# Side-chain edits in a minibinder for an MPN domain-containing protein

The target is an MPN domain-containing protein: MIYLETYLDDDRLPVIEKTKICEEKVTLNNPELIFNFLNKYLRLGKRTEEYVYLICFDTKSHPLGLFEISHGTVNSAVLSPREIYMKALLCGAANIVMVHNHPSGDVSPSQVDMNAMERIKSVGELLSLPLMDFIICGDISYFSAKKQSIL

The starting minibinder has this sequence: LTEEERKEMEEALELVLELLKTQIRVYKKELDEEGDKMSPAERRRAERIYENYKRRYGRLQRMLRRLRQ

Here is the predicted structure of the unmutated complex.
Amino acid sequence: MIYLETYLDDDRLPVIEKTKICEEKVTLNNPELIFNFLNKYLRLGKRTEEYVYLICFDTKSHPLGLFEISHGTVNSAVLSPREIYMKALLCGAANIVMVHNHPSGDVSPSQVDMNAMERIKSVGELLSLPLMDFIICGDISYFSAKKQSIL
Amino acid sequence: LTEEERKEMEEALELVLELLKTQIRVYKKELDEEGDKMSPAERRRAERIYENYKRRYGRLQRMLRRLRQ
Repeated sequence: MIYLETYLDDDRLPVIEKTKICEEKVTLNNPELIFNFLNKYLRLGKRTEEYVYLICFDTKSHPLGLFEISHGTVNSAVLSPREIYMKALLCGAANIVMVHNHPSGDVSPSQVDMNAMERIKSVGELLSLPLMDFIICGDISYFSAKKQSIL
Repeated sequence: LTEEERKEMEEALELVLELLKTQIRVYKKELDEEGDKMSPAERRRAERIYENYKRRYGRLQRMLRRLRQ
């Protein structure tokens, strides 16, 4: 599994830097596997701040990598579809999953979370690069918009 | 999307398109100039990478058309 970061090169073009999270090939094709992976390798459910991650997948649902979109105090202005989809396209994604944590452990989505999910979903439909799930992680549980038939 | 947000998205996607175009040129040049010096496995890998960039370039052009509608 690969951690991805974006930066500008000397010609001001966006490029990706890759760092290994683990050597093992991982399967992340359902929310429980994603939740367990992020808690194991990133300790997401134990973080004191809110984080937002983007996971990118190829056409065969193999993970291409993981981006951190934001951390700290998260609000709707921070979750830009522009940044999300630029990153997805830079790694050649066919579809994406968004993951967020609540340090409180309460995994119920806020109205801000719901609004962000709907904006990202709408852009994905427009671009034919679908948002497959929106997951909120706590320490021992998770919410999956896909499992709740919201997506 | 607001008109401003749509324009910002177009600009971001155009940057990715330029990167893909550059990669297509780099791999085509490498295959044309060094392809005969590659092992069969190396050449097949380079050709797959080149074709992947071309497919992504075409897909991104279609996305830009959809966004501009």

All structures and effects described here come from computation, and none was measured in an experiment.

## The early turns of helix 1

Each variant is compared with the template, the best design so far, and all edits are to the binder. The first is Met9Trp, in helix 1, where methionine rests against the target's Pro81 and Arg82. Predicted binding is essentially unchanged, and the template stays. The binder adopts a different pose, with Trp9 against the target's Ser122 and Leu126, so the bulky ring may be finding a new site instead of filling the old one.

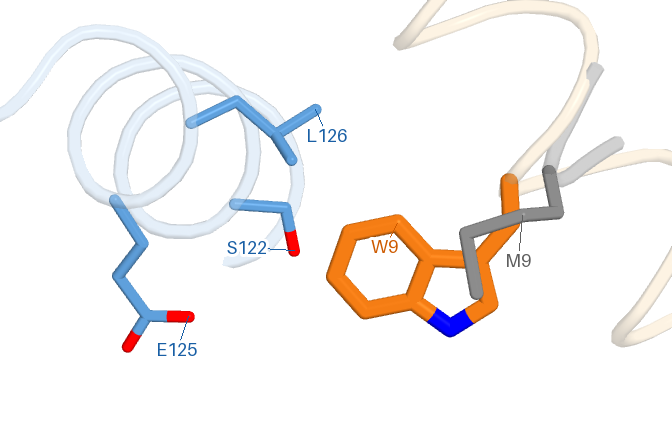
Met9Trp near the target's Ser122, Glu125 and Leu126, with the old binder laid onto the new pose, the old side chain gray, the new one orange and target residues blue. Throughout, dashed lines are the polar contacts of just the one model drawn; the text goes by what most predictions agree on, which may be fewer bonds.

The next variant combines Glu5Met and Glu8Phe. Glu5 forms a salt bridge with the target's Arg119, while Glu8 only grazes its Arg82. The calculation strongly disfavors the pair, and it is dropped. No reliable pose emerges. Replacing two acids with hydrophobic groups beside target arginines plausibly costs charge complementarity, though the edits cannot be judged separately.

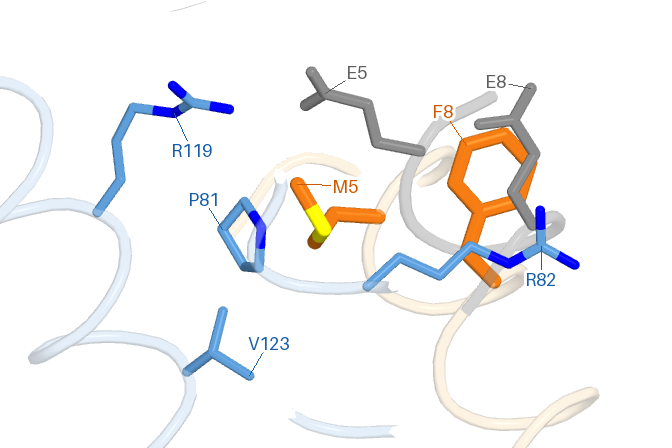
Glu5Met and Glu8Phe with the target's Pro81, Arg82, Arg119 and Val123.

## The two helices over the target's Met86 and Leu89

Ala12Gly in helix 1 comes with Leu60Tyr in helix 2. Ala12 sits against the target's Arg82 and Met86, and Leu60 lightly touches its Leu89. The modelled interaction is about as strong as before, so neither edit is kept. Gly12 retains only faint contact, whereas Tyr60 leans on Leu89 and hydrogen bonds to its backbone. The binder's Met9 and Leu67 also reach the target's Val123 and Leu127, respectively. These gains may offset the missing methyl group.

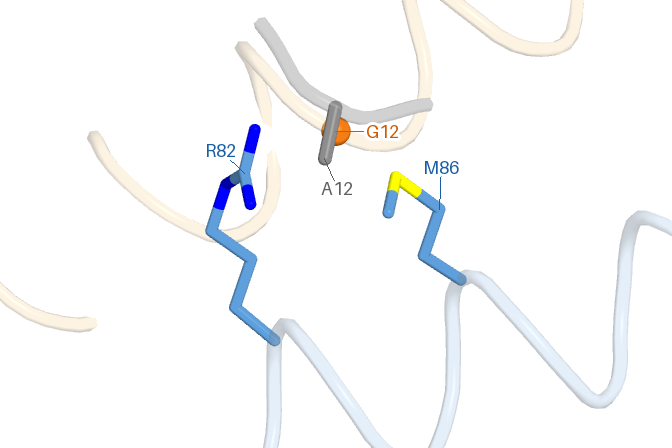
Ala12Gly beside the target's Arg82 and Met86.

Val16Ala and Glu18Leu alter the middle of helix 1, where Val16 covers the target's Leu89 and Leu90 and Glu18 lies against the target's Leu13. This variant is a poorer predicted binder and is set aside. Its placement on the target is uncertain. Alanine may be too small to cover the two leucines, although Glu18Leu could also contribute.

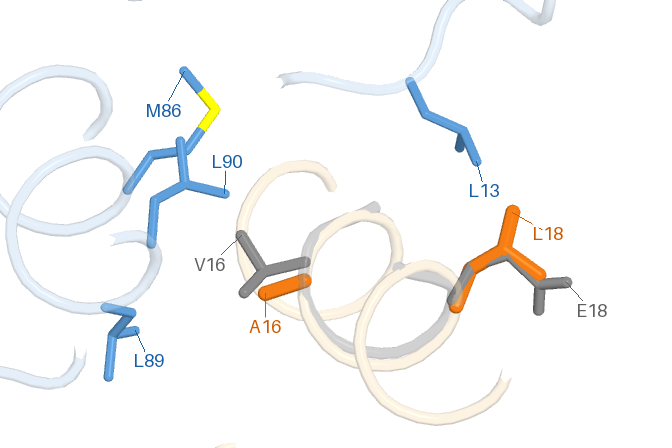
Val16Ala and Glu18Leu laid onto the earlier pose, with the target's Leu13, Met86, Leu89 and Leu90.

Ala12Gly returns, now with Arg59Phe. Besides trimming the contact with the target's Arg82 and Met86, this removes a helix 2 arginine that hydrogen bonds to the backbone of the target's Ala93 and Ser128. The calculation shows no real preference, and the template is retained. The pose changes, however: Gly12 brushes the target's Leu126, and Phe59 has no lasting partner. The tie therefore does not show that phenylalanine can do the arginine's job.

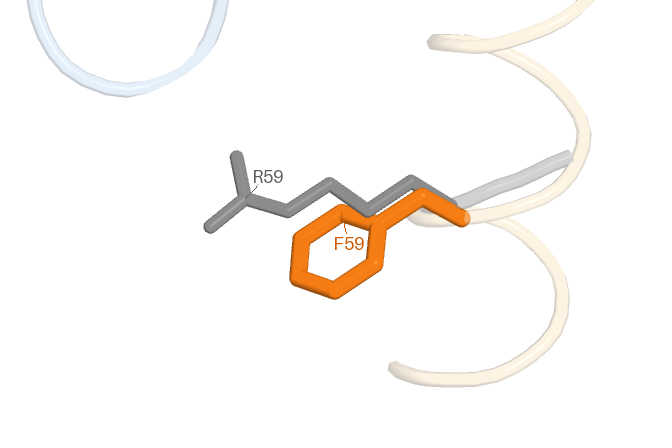
Arg59Phe, with the old binder laid onto the new pose and no target residue close enough to draw.

Arg59Gln tests the same backbone-binding arginine with a single edit. The variant is predicted to bind far more weakly and is discarded. It has no dependable pose. Glutamine can donate hydrogen bonds, but it is shorter and uncharged, and probably cannot span the target's backbone carbonyls as arginine does. Neither replacement at 59 preserves the original arrangement, which suggests that Arg59 helps to fix it.

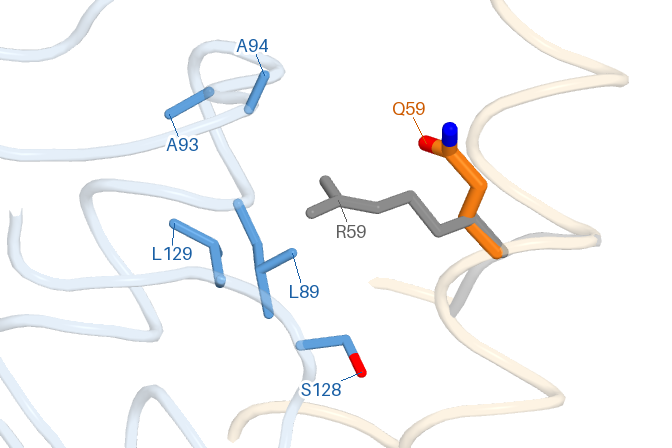
Arg59Gln laid onto the earlier pose, with the target's Leu89, Ala93, Ala94, Ser128 and Leu129.

Ala12Asp is paired with Leu19Gly. Ala12 contacts the target's Arg82 and Met86, and Leu19 skims its Pro14 and Leu90. Predicted binding is sharply reduced, leaving the template in place. The model cannot place this binder with confidence. Despite the nearby arginine, aspartate may be costly to bury against Met86, and glycine both removes a hydrophobic group and tends to destabilize helices.

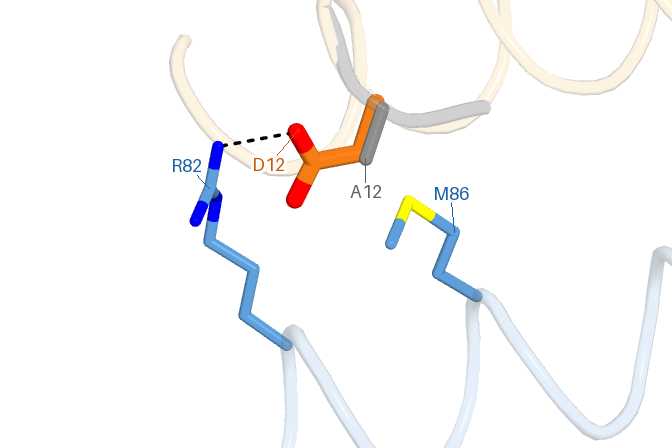
Ala12Asp beside the target's Arg82 and Met86.

Val16Ser and Glu18Gln revisit the valine on the target's Leu89 and Leu90 and the glutamate on the target's Leu13. The modelled interaction gets much weaker, and the edits are not kept. Again there is no trustworthy pose. A small polar serine is a poor match for two leucines, and both variants at these positions fit a need for hydrophobic bulk at 16. Both also remove Glu18, so its role remains unresolved.

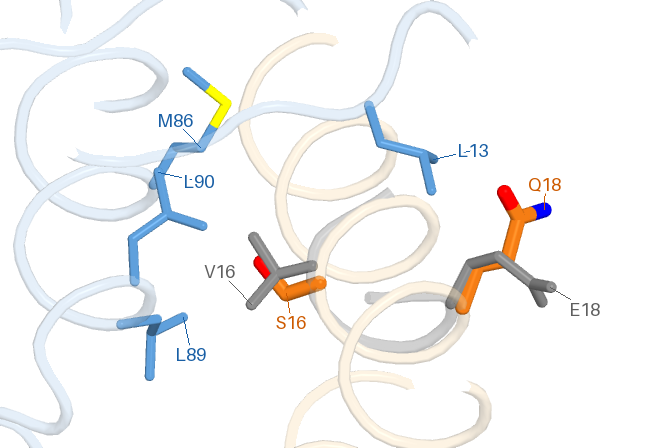
Val16Ser and Glu18Gln laid onto the earlier pose, with the target's Leu13, Met86, Leu89 and Leu90.

## Along helix 1, from the target's Arg82 to its strands

Glu8Ser and Leu20His change two peripheral residues: Glu8 hardly reaches the target's Arg82, and Leu20 has no consistent contact. The calculation favors this variant, which becomes the template. Ser8 hydrogen bonds to Arg82 through a backbone atom, and His20 grazes the target's Leu89. The binder's Leu60 now settles on Leu89, while its Arg56 loses hydrogen bonds to the backbone of Leu89 and Leu90. A small reseating of the helices may explain the gain, but neither edit can be credited alone.

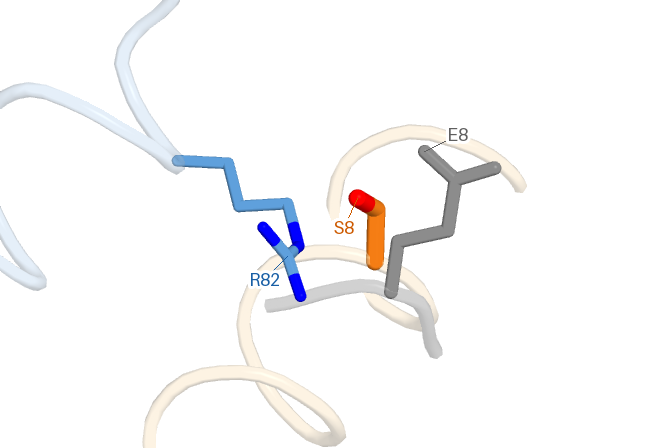
Glu8Ser beside the target's Arg82.

Leu19Tyr replaces a leucine that makes only glancing contact with the target's Leu13, Pro14, Val15 and Leu90. The variant is predicted to bind more tightly, and Tyr19 is carried forward. Its ring lies against Pro14 and Leu90, and the binder's Arg66 gains a hydrogen bond to the target's Ser128. The longer, flatter side chain probably covers a nonpolar surface that leucine could not quite reach.

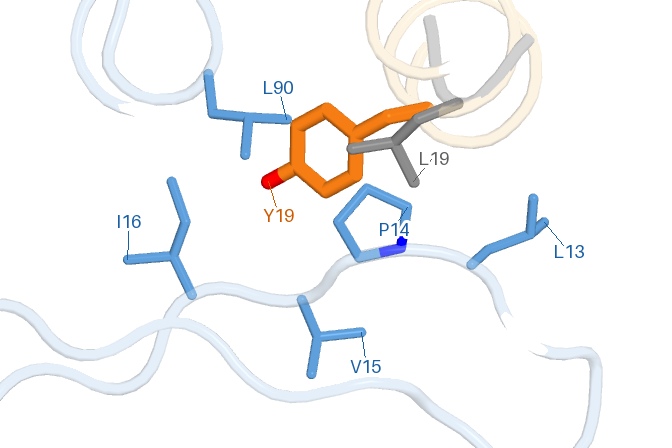
Leu19Tyr among the target's Leu13, Pro14, Val15, Ile16 and Leu90.

Next come Ala12Met, at the contact with the target's Arg82 and Met86, and Thr22Lys, where threonine just reaches the target's Leu13. The result is a better predicted binder and the new template. Met12 extends across the target's Arg82, Tyr85, Met86 and Leu89, and Lys22 forms a salt bridge with the target's Asp9. The binder's Met9 shifts from the target's Pro81 and Tyr85 toward Val123 and Leu127, and the Ser8 hydrogen bond disappears. Fuller hydrophobic packing and the added charge pair could both contribute.

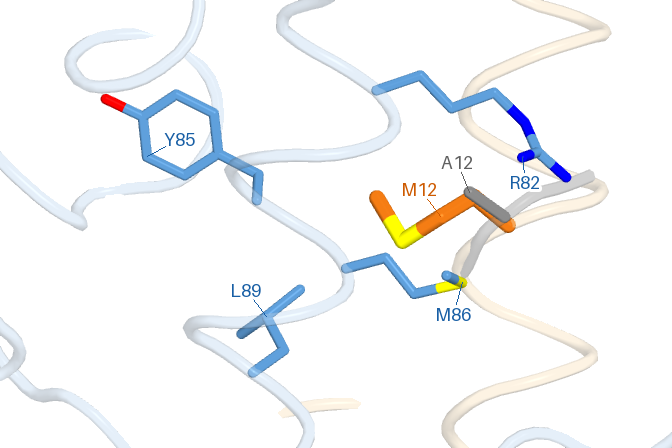
Ala12Met with the target's Arg82, Tyr85, Met86 and Leu89.

## Helix 2 and its partners on the binder's N-terminal half

Met9Ser and Leu60Arg put polar groups at two hydrophobic positions. Met9 now contacts the target's Arg82, Val123 and Leu127, and Leu60 rests on its Leu89. Predicted binding falls steeply, so the template stands. Ser9 only brushes the target's Val123 and Leu126. Arg60 still lies on Leu89, but the neighboring Arg59 loses both its hydrogen bonds to the target backbone. New contacts from the binder's Leu1 and Lys22 apparently cannot make up for these losses.

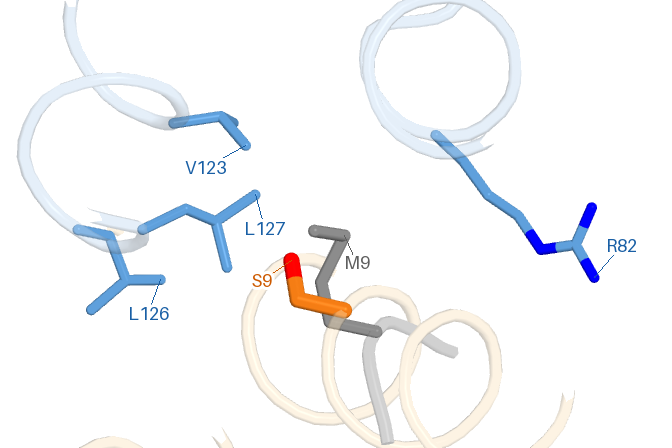
Met9Ser with the target's Arg82, Val123, Leu126 and Leu127.

Met12Tyr is combined with Arg59Gln, exchanging the methionine spread over the target's Arg82, Tyr85, Met86 and Leu89 and the arginine bonded to its Ala93 and Ser128. This is a much poorer predicted binder and goes no further. No convincing pose is found. Arg59Gln was very damaging by itself in the starting design and may account for the result, so little can be concluded about tyrosine at 12.

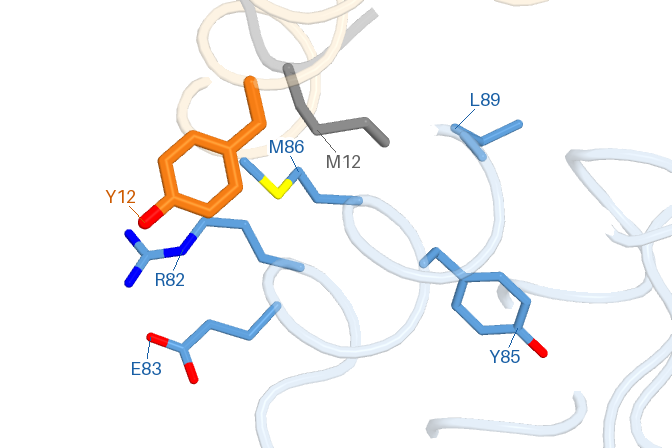
Met12Tyr with the target's Arg82, Glu83, Tyr85, Met86 and Leu89.

Arg56Val and Leu67Val shorten two helix 2 residues. Arg56 lies over the target's Gly92, and Leu67 makes slight contact with its Leu126. The modelled interaction gets weaker, and the template is kept. Val67 does sit against Leu126, but Val56 has no steady partner. The binder's Val16 also loses its hold on the target's Met86 and Leu89, although Lys22 gains contacts. Valine's short reach and modest helix propensity may loosen the central packing.

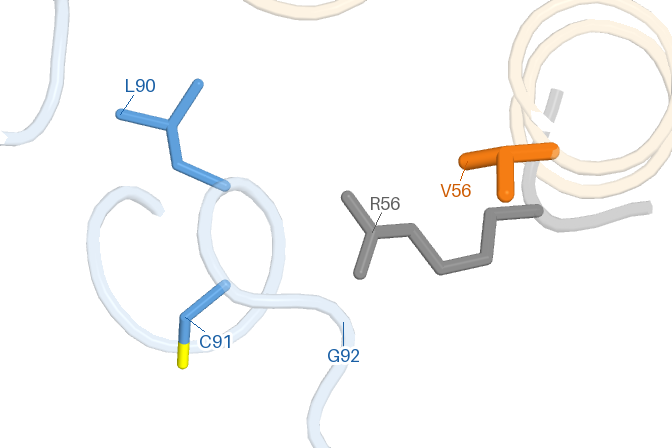
Arg56Val near the target's Leu90, Cys91 and Gly92.

Tyr19Gln and Arg56Met replace the ring on the target's Leu90 and the arginine over its Gly92. Predicted binding is about the same, and neither edit is adopted. Gln19 contacts the target's Pro14 and Leu90, while Met56 only skims Gly92. The binder's Lys22 and Arg66 gain polar contacts, whereas Val16 leaves the target's Leu89 and Arg59 loses its bond to Ser128. These changes may cancel, and they suggest that reach matters more than aromaticity at 19.

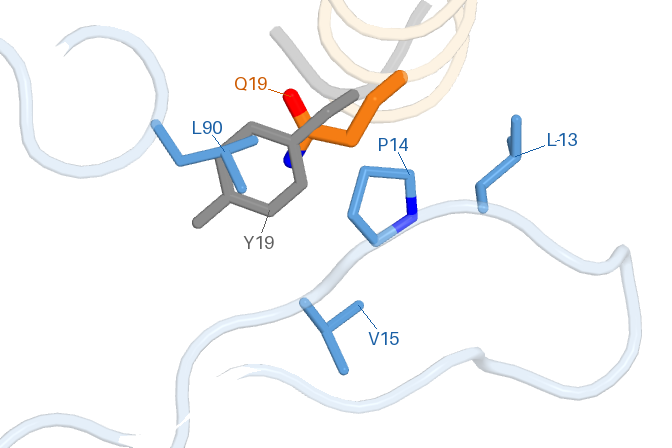
Tyr19Gln with the target's Leu13, Pro14, Val15 and Leu90.

Leu1Val and Met9Leu are both conservative edits. Leu1, in the N-terminal loop, touches the target's Leu126, and Met9 contacts its Arg82, Val123 and Leu127. The modelled interaction gets stronger, and this variant becomes the template. Val1 rests on the target's Ser122 and Leu126, while Leu9 keeps only Val123, and the binder's Arg59 gives up its bond to the target's Ser128. The contacts do not clearly explain the gain, though the less flexible leucine may cost less entropy on binding.

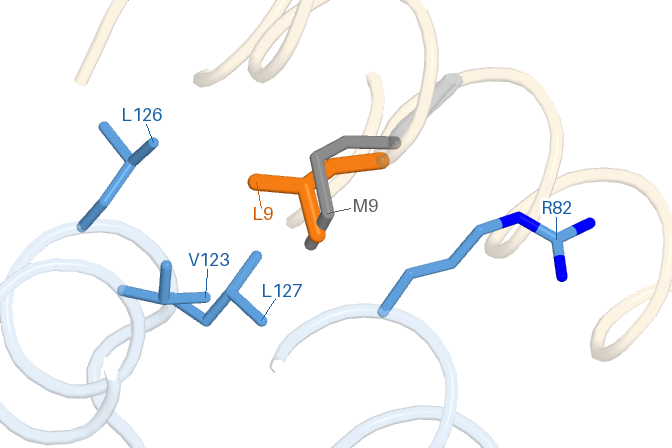
Met9Leu with the target's Arg82, Val123, Leu126 and Leu127.

## The assembled interface

The best design overall carries Leu1Val, Glu8Ser, Met9Leu, Ala12Met, Leu19Tyr, Leu20His and Thr22Lys. It is a far better predicted binder than the starting design, and its interface is modelled with confidence.

Its sequence is: VTEEERKSLEEMLELVLEYHKKQIRVYKKELDEEGDKMSPAERRRAERIYENYKRRYGRLQRMLRRLRQ

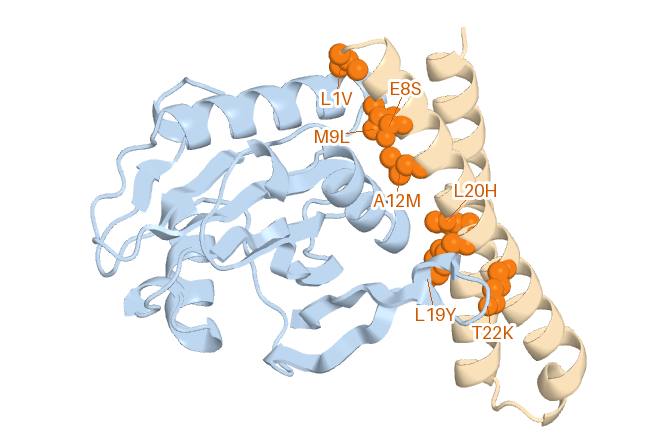
The final complex, with the target pale blue, the binder pale orange and side chains that differ from the start as orange spheres.

## What this target wants from a binder

The predictions favor hydrophobic cover over the target helix bearing Tyr85, Met86, Leu89 and Leu90. The binder supplies it with a long, flexible Met12, a branched Val16 and a far-reaching Tyr19 from helix 1, joined by Leu60 and Met63 from helix 2. The neighboring target patch of Ser122, Val123, Leu126 and Leu127 takes nonpolar side chains at binder positions 1, 9, 63 and 67.

Around this core, the calculation favors long polar side chains. The binder's Arg59, bonded to the backbone of the target's Ala93, has the clearest support. Its Arg56 reaches the backbone of the target's Leu90, Arg66 bonds to Ser128, and Lys22 pairs with Asp9.

The predictions argue against glutamine at binder position 59. With less certainty, because the edits came in pairs, they also disfavor small or polar residues at 16, serine at 9, aspartate at 12, glycine at 19, valine at 56, arginine at 60, and hydrophobic replacements for the acids at 5 and 8.